The chemical problem here is a mixed surface. The target offers acidic and basic side chains close together, mostly on helices, with small nonpolar patches and several histidines between them. A binder has to pair each charge with a partner of opposite sign, cover the nonpolar patches, and avoid setting like charges against each other.

The target is a Dabb family protein from Actinomycetes, and the binder is an antibody Fv. Both the structures and the binding changes described here come from computation; none of them has been measured.

Target sequence: MSIRHIVLFKFRSGVTWADPRVAEAARMSKSHGQHIDEIQEWWAGPDVYRRDNSYDFAVMGLFADHDALSRYQAHPHHQKGTVLWRELATWIVLDLDEERARQETS

Starting antibody, the first template: VH: QVQLVQSGSELKKPGASVKVSCKASEYIFKDAIMNWVKQAPGQGFEWMGWILTFSGRPTYAQGFTGRFVFSLDTSVSTAYLQISSLKAEDTATYYCANFSTSKKTYWGQGTTVTVSS VL: DVVMTQTPPSLPVNPGEPASISCRSSQSFGNPYAQLYLHWYLQKPGQSPQLLIYKVSNRASGVPDRFSGSGSGTDFTLKISWVEAEDVGVYFCSQEHGVSTTFGGGTKLEIK

Here is the predicted structure of the unmutated complex.
């Protein structure tokens, strides 16, 4: 069962894209796709619509199975990214069954 | 072959400074985490910390937070280790290393710094 | 602080004999996947380290199949099923954990 991994980041009070630490953390997150073999597909970027309930930044990945996602979460490159974000943002996570989600919409 | 090329070995007196360079190809340097590692004569390795090549932000291991400074020149894909107020205990071979993926690592050839009166 | 205890510190071996090197981490990291980032290196005389085994048991490119790694939890082993003269050098483990890396003390393999 392939897993679509989605993470939404919300900046802490007073934190904005003007903070160079935010650009650093975002670039680290984007680079996971080049350094973590378990990642099959990878996207990262800021929210552009800016609704009242919008988050600020998101990553999305595709993983072959639960074990691959678990290896990704423990990967040292990901752990370093988490440390960079911890002071800047909180985040929420959603992990979908990629195949079942696709079948339901088509 | 060696894909991280370090500057030549150095002989220094106590109290002096040294700056070791580590040049990488552009593709190894891009979005990398560059580590520095110390190997004292006849000893094992001590991890000194790392620097992010895309921001220049260093992280130092405990014991390397004072006289040791990591820096970059991104225009020439080069990382630096500077050691100030050199002491005899700083006599070692220093390596730069890229551990960015688990299955492929790159190590420089090492730079021996000798500190003696 | 994580300490990697590596044994033995010296390993004299006759050519053709097996060899075994142990590495023990002072901490279990709680997440069983976090313990997987243990690697083995060989530093041949006068050379920089070269990767032998990554993530406990995976041979790096070009490494002969007489080298194997195993282990779980806090206890890890590198085995050489038969030693050749070219295997002389210092073997060491490393473990990446969080933002840090820790090295074992090394094992000097020598031909008797």
């Amino acid at each position: 069962m392939s897993i679509r991994h989605i993470v939404l980041f919300k900046f802490r009070s007073g934190v904005t894209w003007a903070d160079p630490r935010v650009a650093e953390a975002a670039r680290m997150s984007k680079s996971h796709g080049q350094h973590i073999d378990e990642i099959q597909e990878w996207w990262a970027g800021p929210d552009v619509y800016r609704r009242d309930n919008s988050y600020d930044f998101a990553v999305m990945g595709l993983f072959a199975d639960h074990d691959a996602l678990s290896r990704y979460q423990a990967h040292p490159h990901h752990q370093k990214g988490t440390v960079l974000w911890r002071e800047l943002a909180t985040w929420i996570v959603l992990d979908l069954d990629e195949e079942r989600a696709r079948q339901e919409t088509s | 072959q060696v894909q991280l090329v370090q500057s030549g070995s150095e002989l220094k007196k106590p109290g002096a400074s040294v700056k070791v360079s580590c040049k990488a190809s552009e593709y190894i340097f891009k979005d990398a985490i560059m580590n520095w590692v110390k190997q004292a004569p006849g000893q094992g390795f001590e991890w000194m910390g790392w620097i992010l090549t895309f921001s220049g932000r260093p992280t130092y291991a405990q014991g390397f937070t004072g006289r040791f400074v990591f820096s970059l020149d991104t225009s020439v894909s080069t990382a630096y280790l500077q050691i100030s107020s050199l002491k005899a205990e700083d006599t070692a071979t220093y390596y730069c290393a890229n551990f960015s993926t688990s299955k492929k690592t790159y190590w420089g050839q090492g730079t021996t710094v000798t500190v003696s009166s | 602080d994580v300490v990697m205890t590596q044994t033995p510190p010296s390993l004299p071996v006759n050519p053709g004999e097996p060899a075994s090197i142990s590495c023990r981490s002072s901490q279990s990291f709680g997440n069983p996947y976090a313990q997987l980032y243990l690697h083995w290196y060989l530093q041949k005389p006068g050379q920089s380290p070269q990767l032998l085994i990554y993530k406990v048991s995976n041979r790096a490119s070009g490494v002969p199949d007489r080298f194997s790694g195993s282990g779980s939890g806090t206890d890890f082993t590198l085995k050489i099923s038969w030693v050749e003269a070219e295997d002389v050098g210092v073997y060491f483990c490393s473990q990446e954990h969080g933002v840090s890396t820790t090295f074992g003390g090394g094992t000097k393999l020598e031909i008797k």

Residues are numbered sequentially along each chain, so antibody numbers may differ from standard schemes. The prefixes H: and L: mark the binder's heavy and light chains; residues called "target" belong to the other protein.

In the starting model, H:Asp31 forms a salt bridge with target Arg27, and H:Ser55 and H:Arg57 both engage target Glu24. H:Ile33 and L:Val99 share the nonpolar part of target Lys80. On the light-chain side, L:Tyr37 covers target Ala74, His75 and Pro76, while L:Tyr33 reaches target Asp67 and L:Lys55 pairs with target Glu38.

**Design 1: alanine H:32 to serine**

This mutation in CDR-H1 leaves predicted binding about the same, and the template stays. H:Ala32 has no steady target contact, and H:Ser32 only grazes target His35. A small side chain replaces another small one at the edge of the interface, which probably explains the flat result.

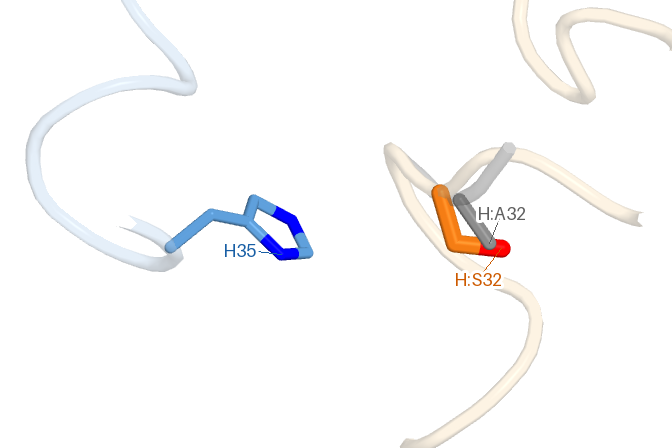
Alanine H:32 to serine near target His35, with the old side chain in gray, the new one in orange and the target in blue. Throughout, dashed lines are the polar contacts of just the one model drawn; the text counts only contacts that most of the models share.

**Design 2: serine H:55 to aspartate**

In CDR-H2, this mutation is predicted to impair binding severely, so the template is kept. H:Ser55 hydrogen-bonds to target Glu24 and rests against it. H:Asp55 keeps only a marginal contact, and neighboring H:Arg57 loses its packing against the same glutamate. The likely reason is charge: an acid now faces an acid.

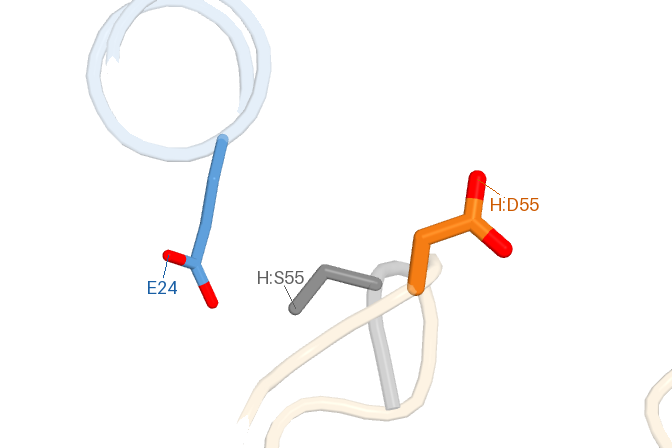
Serine H:55 to aspartate, with target Glu24.

**Design 3: isoleucine H:33 to tyrosine**

This CDR-H1 mutation ranks worse than the template, which is retained. H:Ile33 sits against target Met28 and Lys80; H:Tyr33 keeps the lysine contact but loses the methionine. The larger side chain, with its polar hydroxyl, seems to suit this spot less well than a compact nonpolar one.

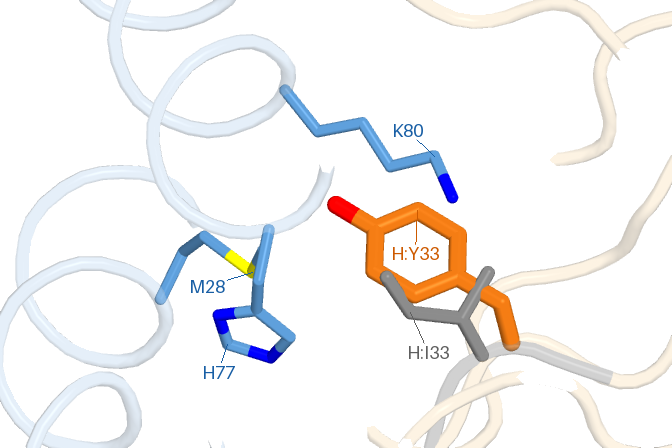
Isoleucine H:33 to tyrosine, with target Met28, His77 and Lys80.

**Design 4: valine L:99 to phenylalanine**

For this CDR-L3 mutation the predicted effect is negative, and the template does not change. Both side chains contact target Lys80 and Val83, and the backbone of L:Gly98 even gains a hydrogen bond to Lys80. Lost contacts therefore do not explain the result; the bulk of the phenylalanine ring may be the problem.

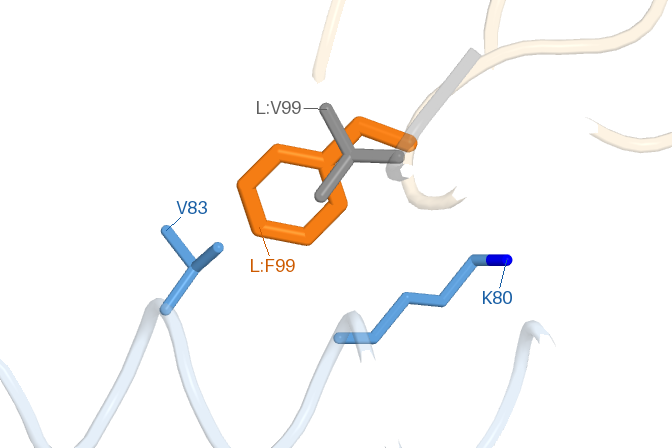
Valine L:99 to phenylalanine, with target Lys80 and Val83.

**Design 5: aspartate H:31 to glutamate**

The mutated design is inferior by the score, and the template stands. H:Asp31, in CDR-H1, makes a salt bridge with target Arg27. H:Glu31 gives that up, lying against target Ser31 while its backbone hydrogen-bonds to target His35. The charge is unchanged, so the extra length of glutamate is the probable cause.

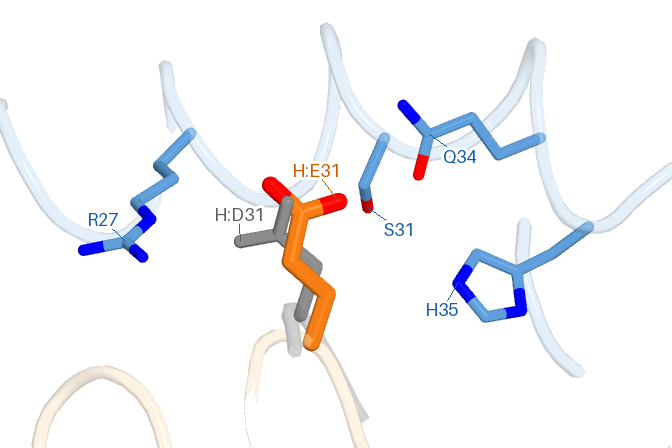
Aspartate H:31 to glutamate, with target Arg27, Ser31, Gln34 and His35.

**Design 6: valine L:99 to threonine**

Here the score barely separates mutant from template, and the template stays as it is. L:Thr99 contacts target Lys80 and Val83, just as L:Val99 does. The two side chains are close in size, which may be why this CDR-L3 position accepts the swap.

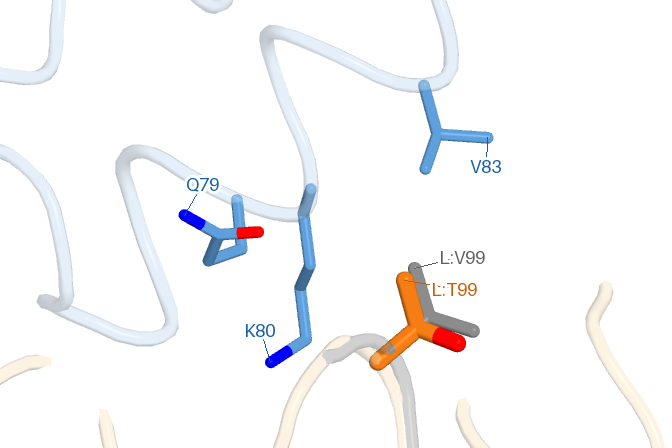
Valine L:99 to threonine, with target Gln79, Lys80 and Val83.

**Design 7: tyrosine L:37 to threonine**

This CDR-L1 mutation ranks far worse, and the template is unchanged. L:Tyr37 hydrogen-bonds through its side chain to the backbone of target Arg71 and covers target Ala74, His75 and Pro76. L:Thr37 retains only the proline contact. A new salt bridge between L:Glu96 and target Lys80 does not rescue the design. Threonine is probably too small to replace the tyrosine.

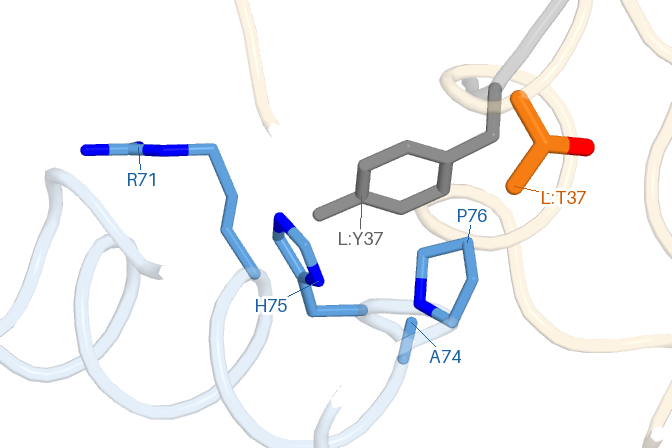
Tyrosine L:37 to threonine, with target Arg71, Ala74, His75 and Pro76.

**Design 8: isoleucine H:33 to glutamine**

The predicted effect is strongly negative, and the template remains. H:Gln33 trades the nonpolar contacts with target Met28 and Lys80 for hydrogen bonds to target His77 and Lys80, while H:Leu52 picks up a contact with Met28. Those gains do not compensate, which suggests that a polar side chain is a poor match for this CDR-H1 position.

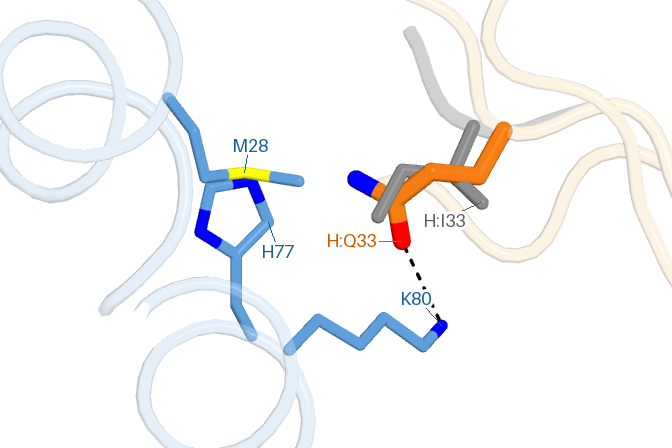
Isoleucine H:33 to glutamine, with target Met28, His77 and Lys80.

**Design 9: threonine H:105 to arginine**

This CDR-H3 mutation is predicted to improve binding, and the mutant becomes the new template. Neither side chain has a steady target contact. Elsewhere, H:Ile33 gains a contact with target His77 and L:Tyr33 one with target Asp67. Whether those shifts cause the improvement is unclear, since the contacts show no direct role for H:Arg105.

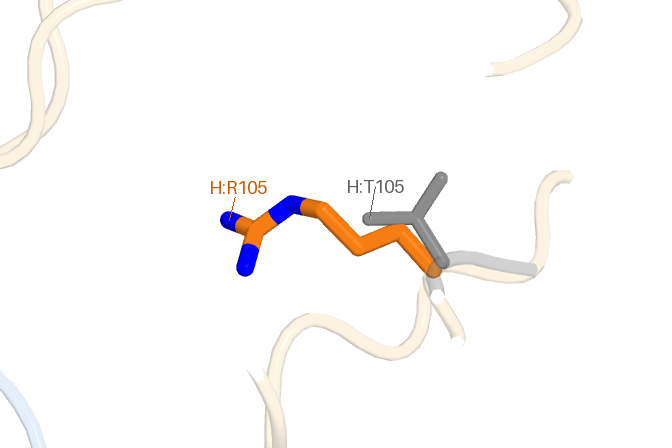
Threonine H:105 to arginine, with no target residue close enough to be drawn.

**Design 10: glutamate L:96 to phenylalanine**

Measured against the H:Arg105 template, this CDR-L3 mutation ranks far worse and is not carried forward. L:Glu96 lies against target Pro76. The model does not place L:Phe96 reliably, so its contacts cannot be read and the cause stays open.

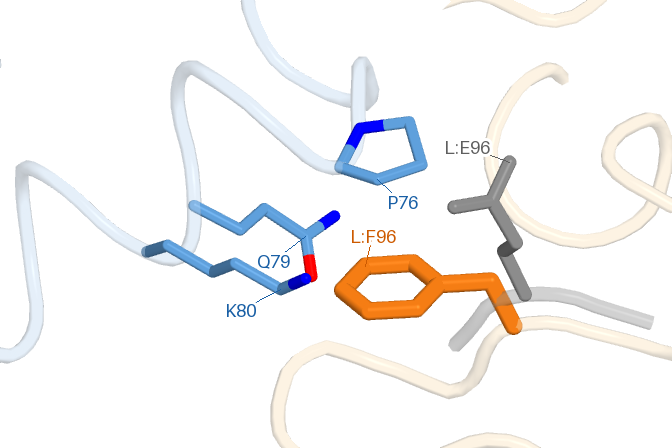
Glutamate L:96 to phenylalanine, with target Pro76, Gln79 and Lys80.

**Design 11: glutamine L:35 to serine**

Predicted binding is essentially unchanged, and the template is kept. Neither L:Gln35 nor L:Ser35, in CDR-L1, has a steady target contact. A position this detached from the target plausibly has little influence on binding.

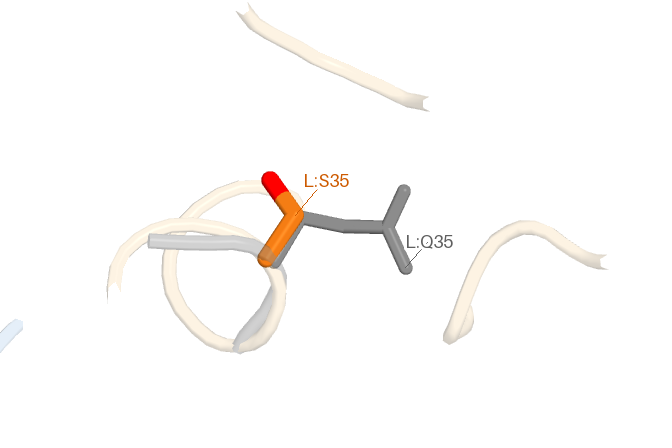
Glutamine L:35 to serine, with no target residue close enough to be drawn.

**Design 12: arginine H:57 to aspartate**

This mutation in CDR-H2 is predicted to impair binding badly, and the template holds. H:Arg57 makes a salt bridge with target Glu24 and lies along it. The placement of H:Asp57 is uncertain, but reversing the charge removes the partner that Glu24 had, a likely source of the loss.

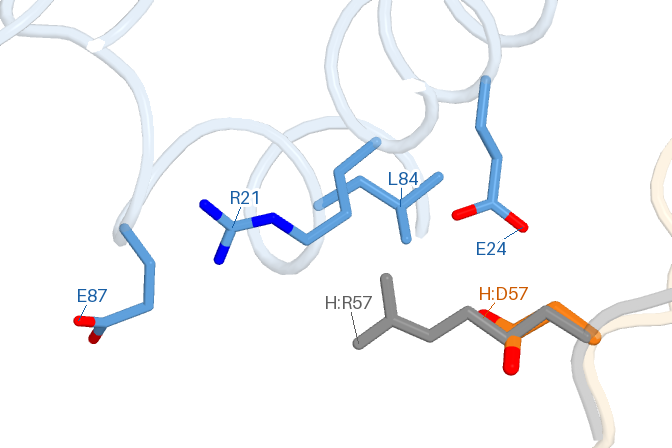
Arginine H:57 to aspartate, with target Arg21, Glu24, Leu84 and Glu87.

**Design 13: tyrosine L:37 to leucine**

By the score this design is far inferior, and the template persists. L:Tyr37 combines a hydrogen bond to the backbone of target Arg71 with contacts to target Ala74, His75 and Pro76. The pose of L:Leu37 is not dependable, but leucine has no group that could make that hydrogen bond, which may account for part of the drop.

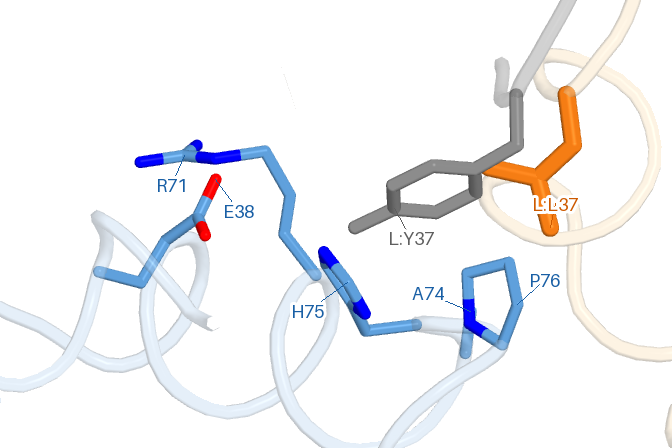
Tyrosine L:37 to leucine, with target Glu38, Arg71, Ala74, His75 and Pro76.

**Design 14: tyrosine L:37 to isoleucine**

Again at this CDR-L1 position, the mutation ranks far worse, and the template is retained. L:Ile37 touches only target Pro76. Contacts also disappear on the heavy chain, between H:Ile33 and target His77 and between H:Ser100 and target His35. Isoleucine lacks both the ring and the hydroxyl of tyrosine, and that is the probable reason.

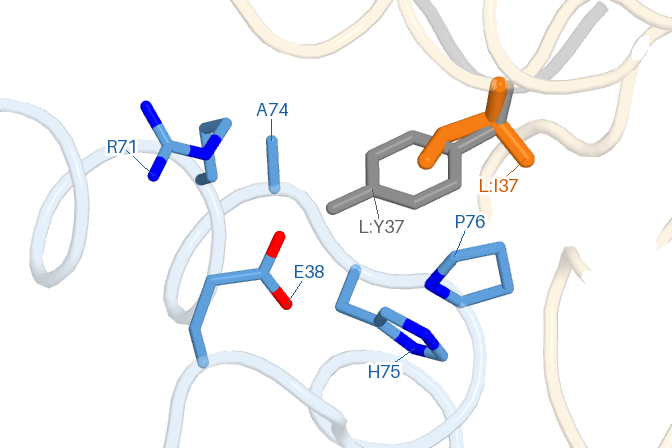
Tyrosine L:37 to isoleucine, with target Glu38, Arg71, Ala74, His75 and Pro76.

**Design 15: serine H:102 to aspartate**

The predicted effect of this CDR-H3 mutation is positive, and it joins H:Arg105 in the new template. H:Ser102 makes only slight contact with target His75, whereas H:Asp102 hydrogen-bonds to it. The cost is an acid near target Asp37 and Glu38. The backbones of H:Asp31 and H:Ser100 gain hydrogen bonds to target His35, and H:Thr101 now meets Asp37, though H:Ile33 loses His77. The histidine bond may outweigh the nearby like charges.

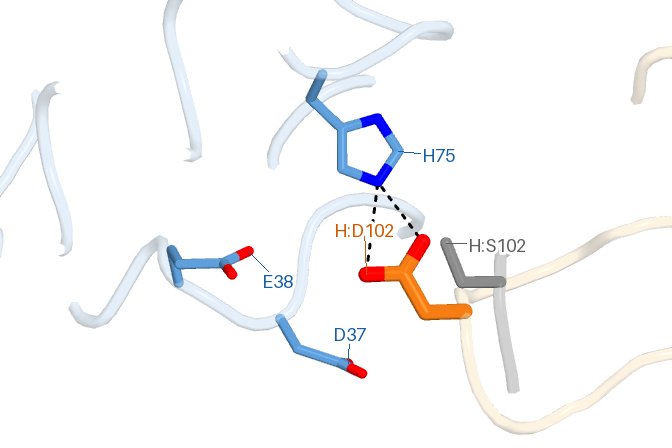
Serine H:102 to aspartate, with target Asp37, Glu38 and His75.

**Design 16: isoleucine H:28 to leucine with proline H:58 to threonine**

This pair of mutations, in CDR-H1 and CDR-H2, ranks better than the template and replaces it. None of the side chains, old or new, has a steady target contact, and H:Ile33 even loses target Met28. The contacts do not explain the gain, and because the two mutations come together, neither can be credited alone.

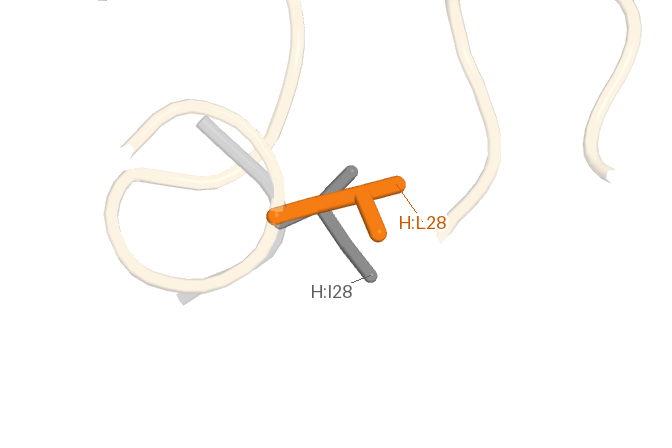
Isoleucine H:28 to leucine, from the design that also carries proline H:58 to threonine, with no target residue close enough to be drawn.

**Design 17: serine H:55 to aspartate, in the current template**

The mutation from Design 2 returns in a changed background, and once more it is predicted to impair binding severely; the template stays. H:Asp55 still lies against target Glu24, but the hydrogen bond of H:Ser55 is replaced by a clash of like charges, the likely cause. H:Asp102 gains a contact with target His75, while the backbone of H:Ser100 loses its hydrogen bond to target His35.

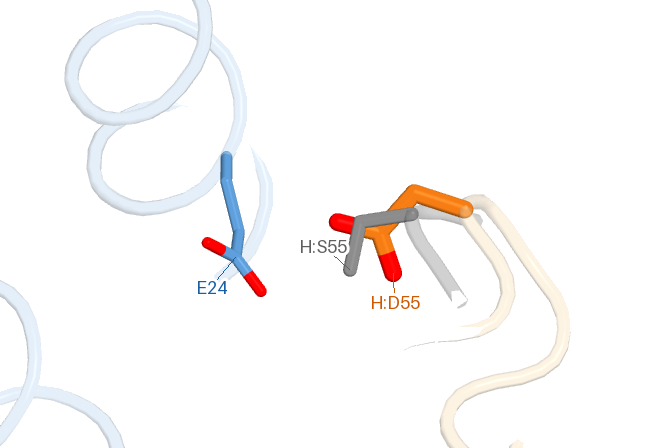
Serine H:55 to aspartate, with target Glu24.

**The best design and what this target wants**

The best design is the template from Design 16. It carries H:Leu28, H:Thr58, H:Asp102 and H:Arg105, and is predicted to bind far better than the starting antibody.

Final antibody: VH: QVQLVQSGSELKKPGASVKVSCKASEYLFKDAIMNWVKQAPGQGFEWMGWILTFSGRTTYAQGFTGRFVFSLDTSVSTAYLQISSLKAEDTATYYCANFSTDKKRYWGQGTTVTVSS VL: DVVMTQTPPSLPVNPGEPASISCRSSQSFGNPYAQLYLHWYLQKPGQSPQLLIYKVSNRASGVPDRFSGSGSGTDFTLKISWVEAEDVGVYFCSQEHGVSTTFGGGTKLEIK

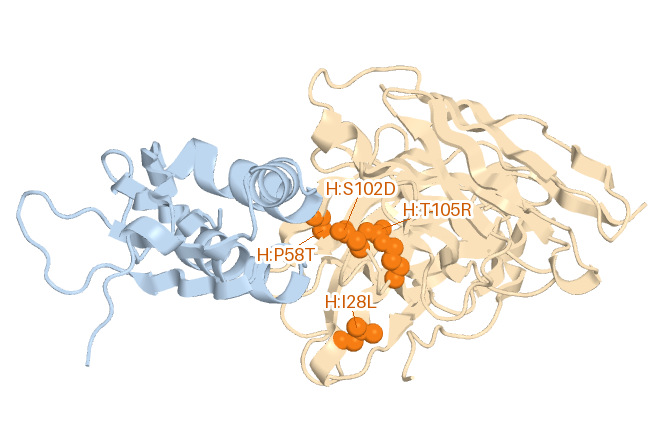
The whole final complex, with the target in pale blue, the binder in pale orange and the side chains that differ from the start as orange spheres.

The predictions favor matching charge and size at each position. Target Glu24 wants a small polar partner at H:55 and a positive one at H:57; aspartate is strongly disfavored at both. Target Arg27 wants an acid at H:31, and the shorter aspartate is preferred to glutamate.

Position H:33 favors a nonpolar isoleucine over tyrosine or glutamine. Its contact with target Met28 is not essential, since the best design lacks it. Position L:37 wants tyrosine, with both ring and hydroxyl: threonine, leucine and isoleucine all fall far behind. At L:99, valine and threonine are equivalent, while phenylalanine is too much. Glutamate is best kept at L:96, where phenylalanine fares far worse for reasons the model leaves open.

Near target His75, aspartate at H:102 is favored despite the acids beside it, so a nearby like charge is a warning rather than a veto. Arginine at H:105 also helps, without a visible contact to explain it. The benefit of H:Leu28 and H:Thr58 belongs to the pair until each is tested alone. Serine is tolerated at H:32 and L:35, where there is little contact to lose.

Other contacts, such as those of H:Phe54, L:Tyr33 and L:Lys55, belong to the predicted interface but were never varied, so their importance remains untested.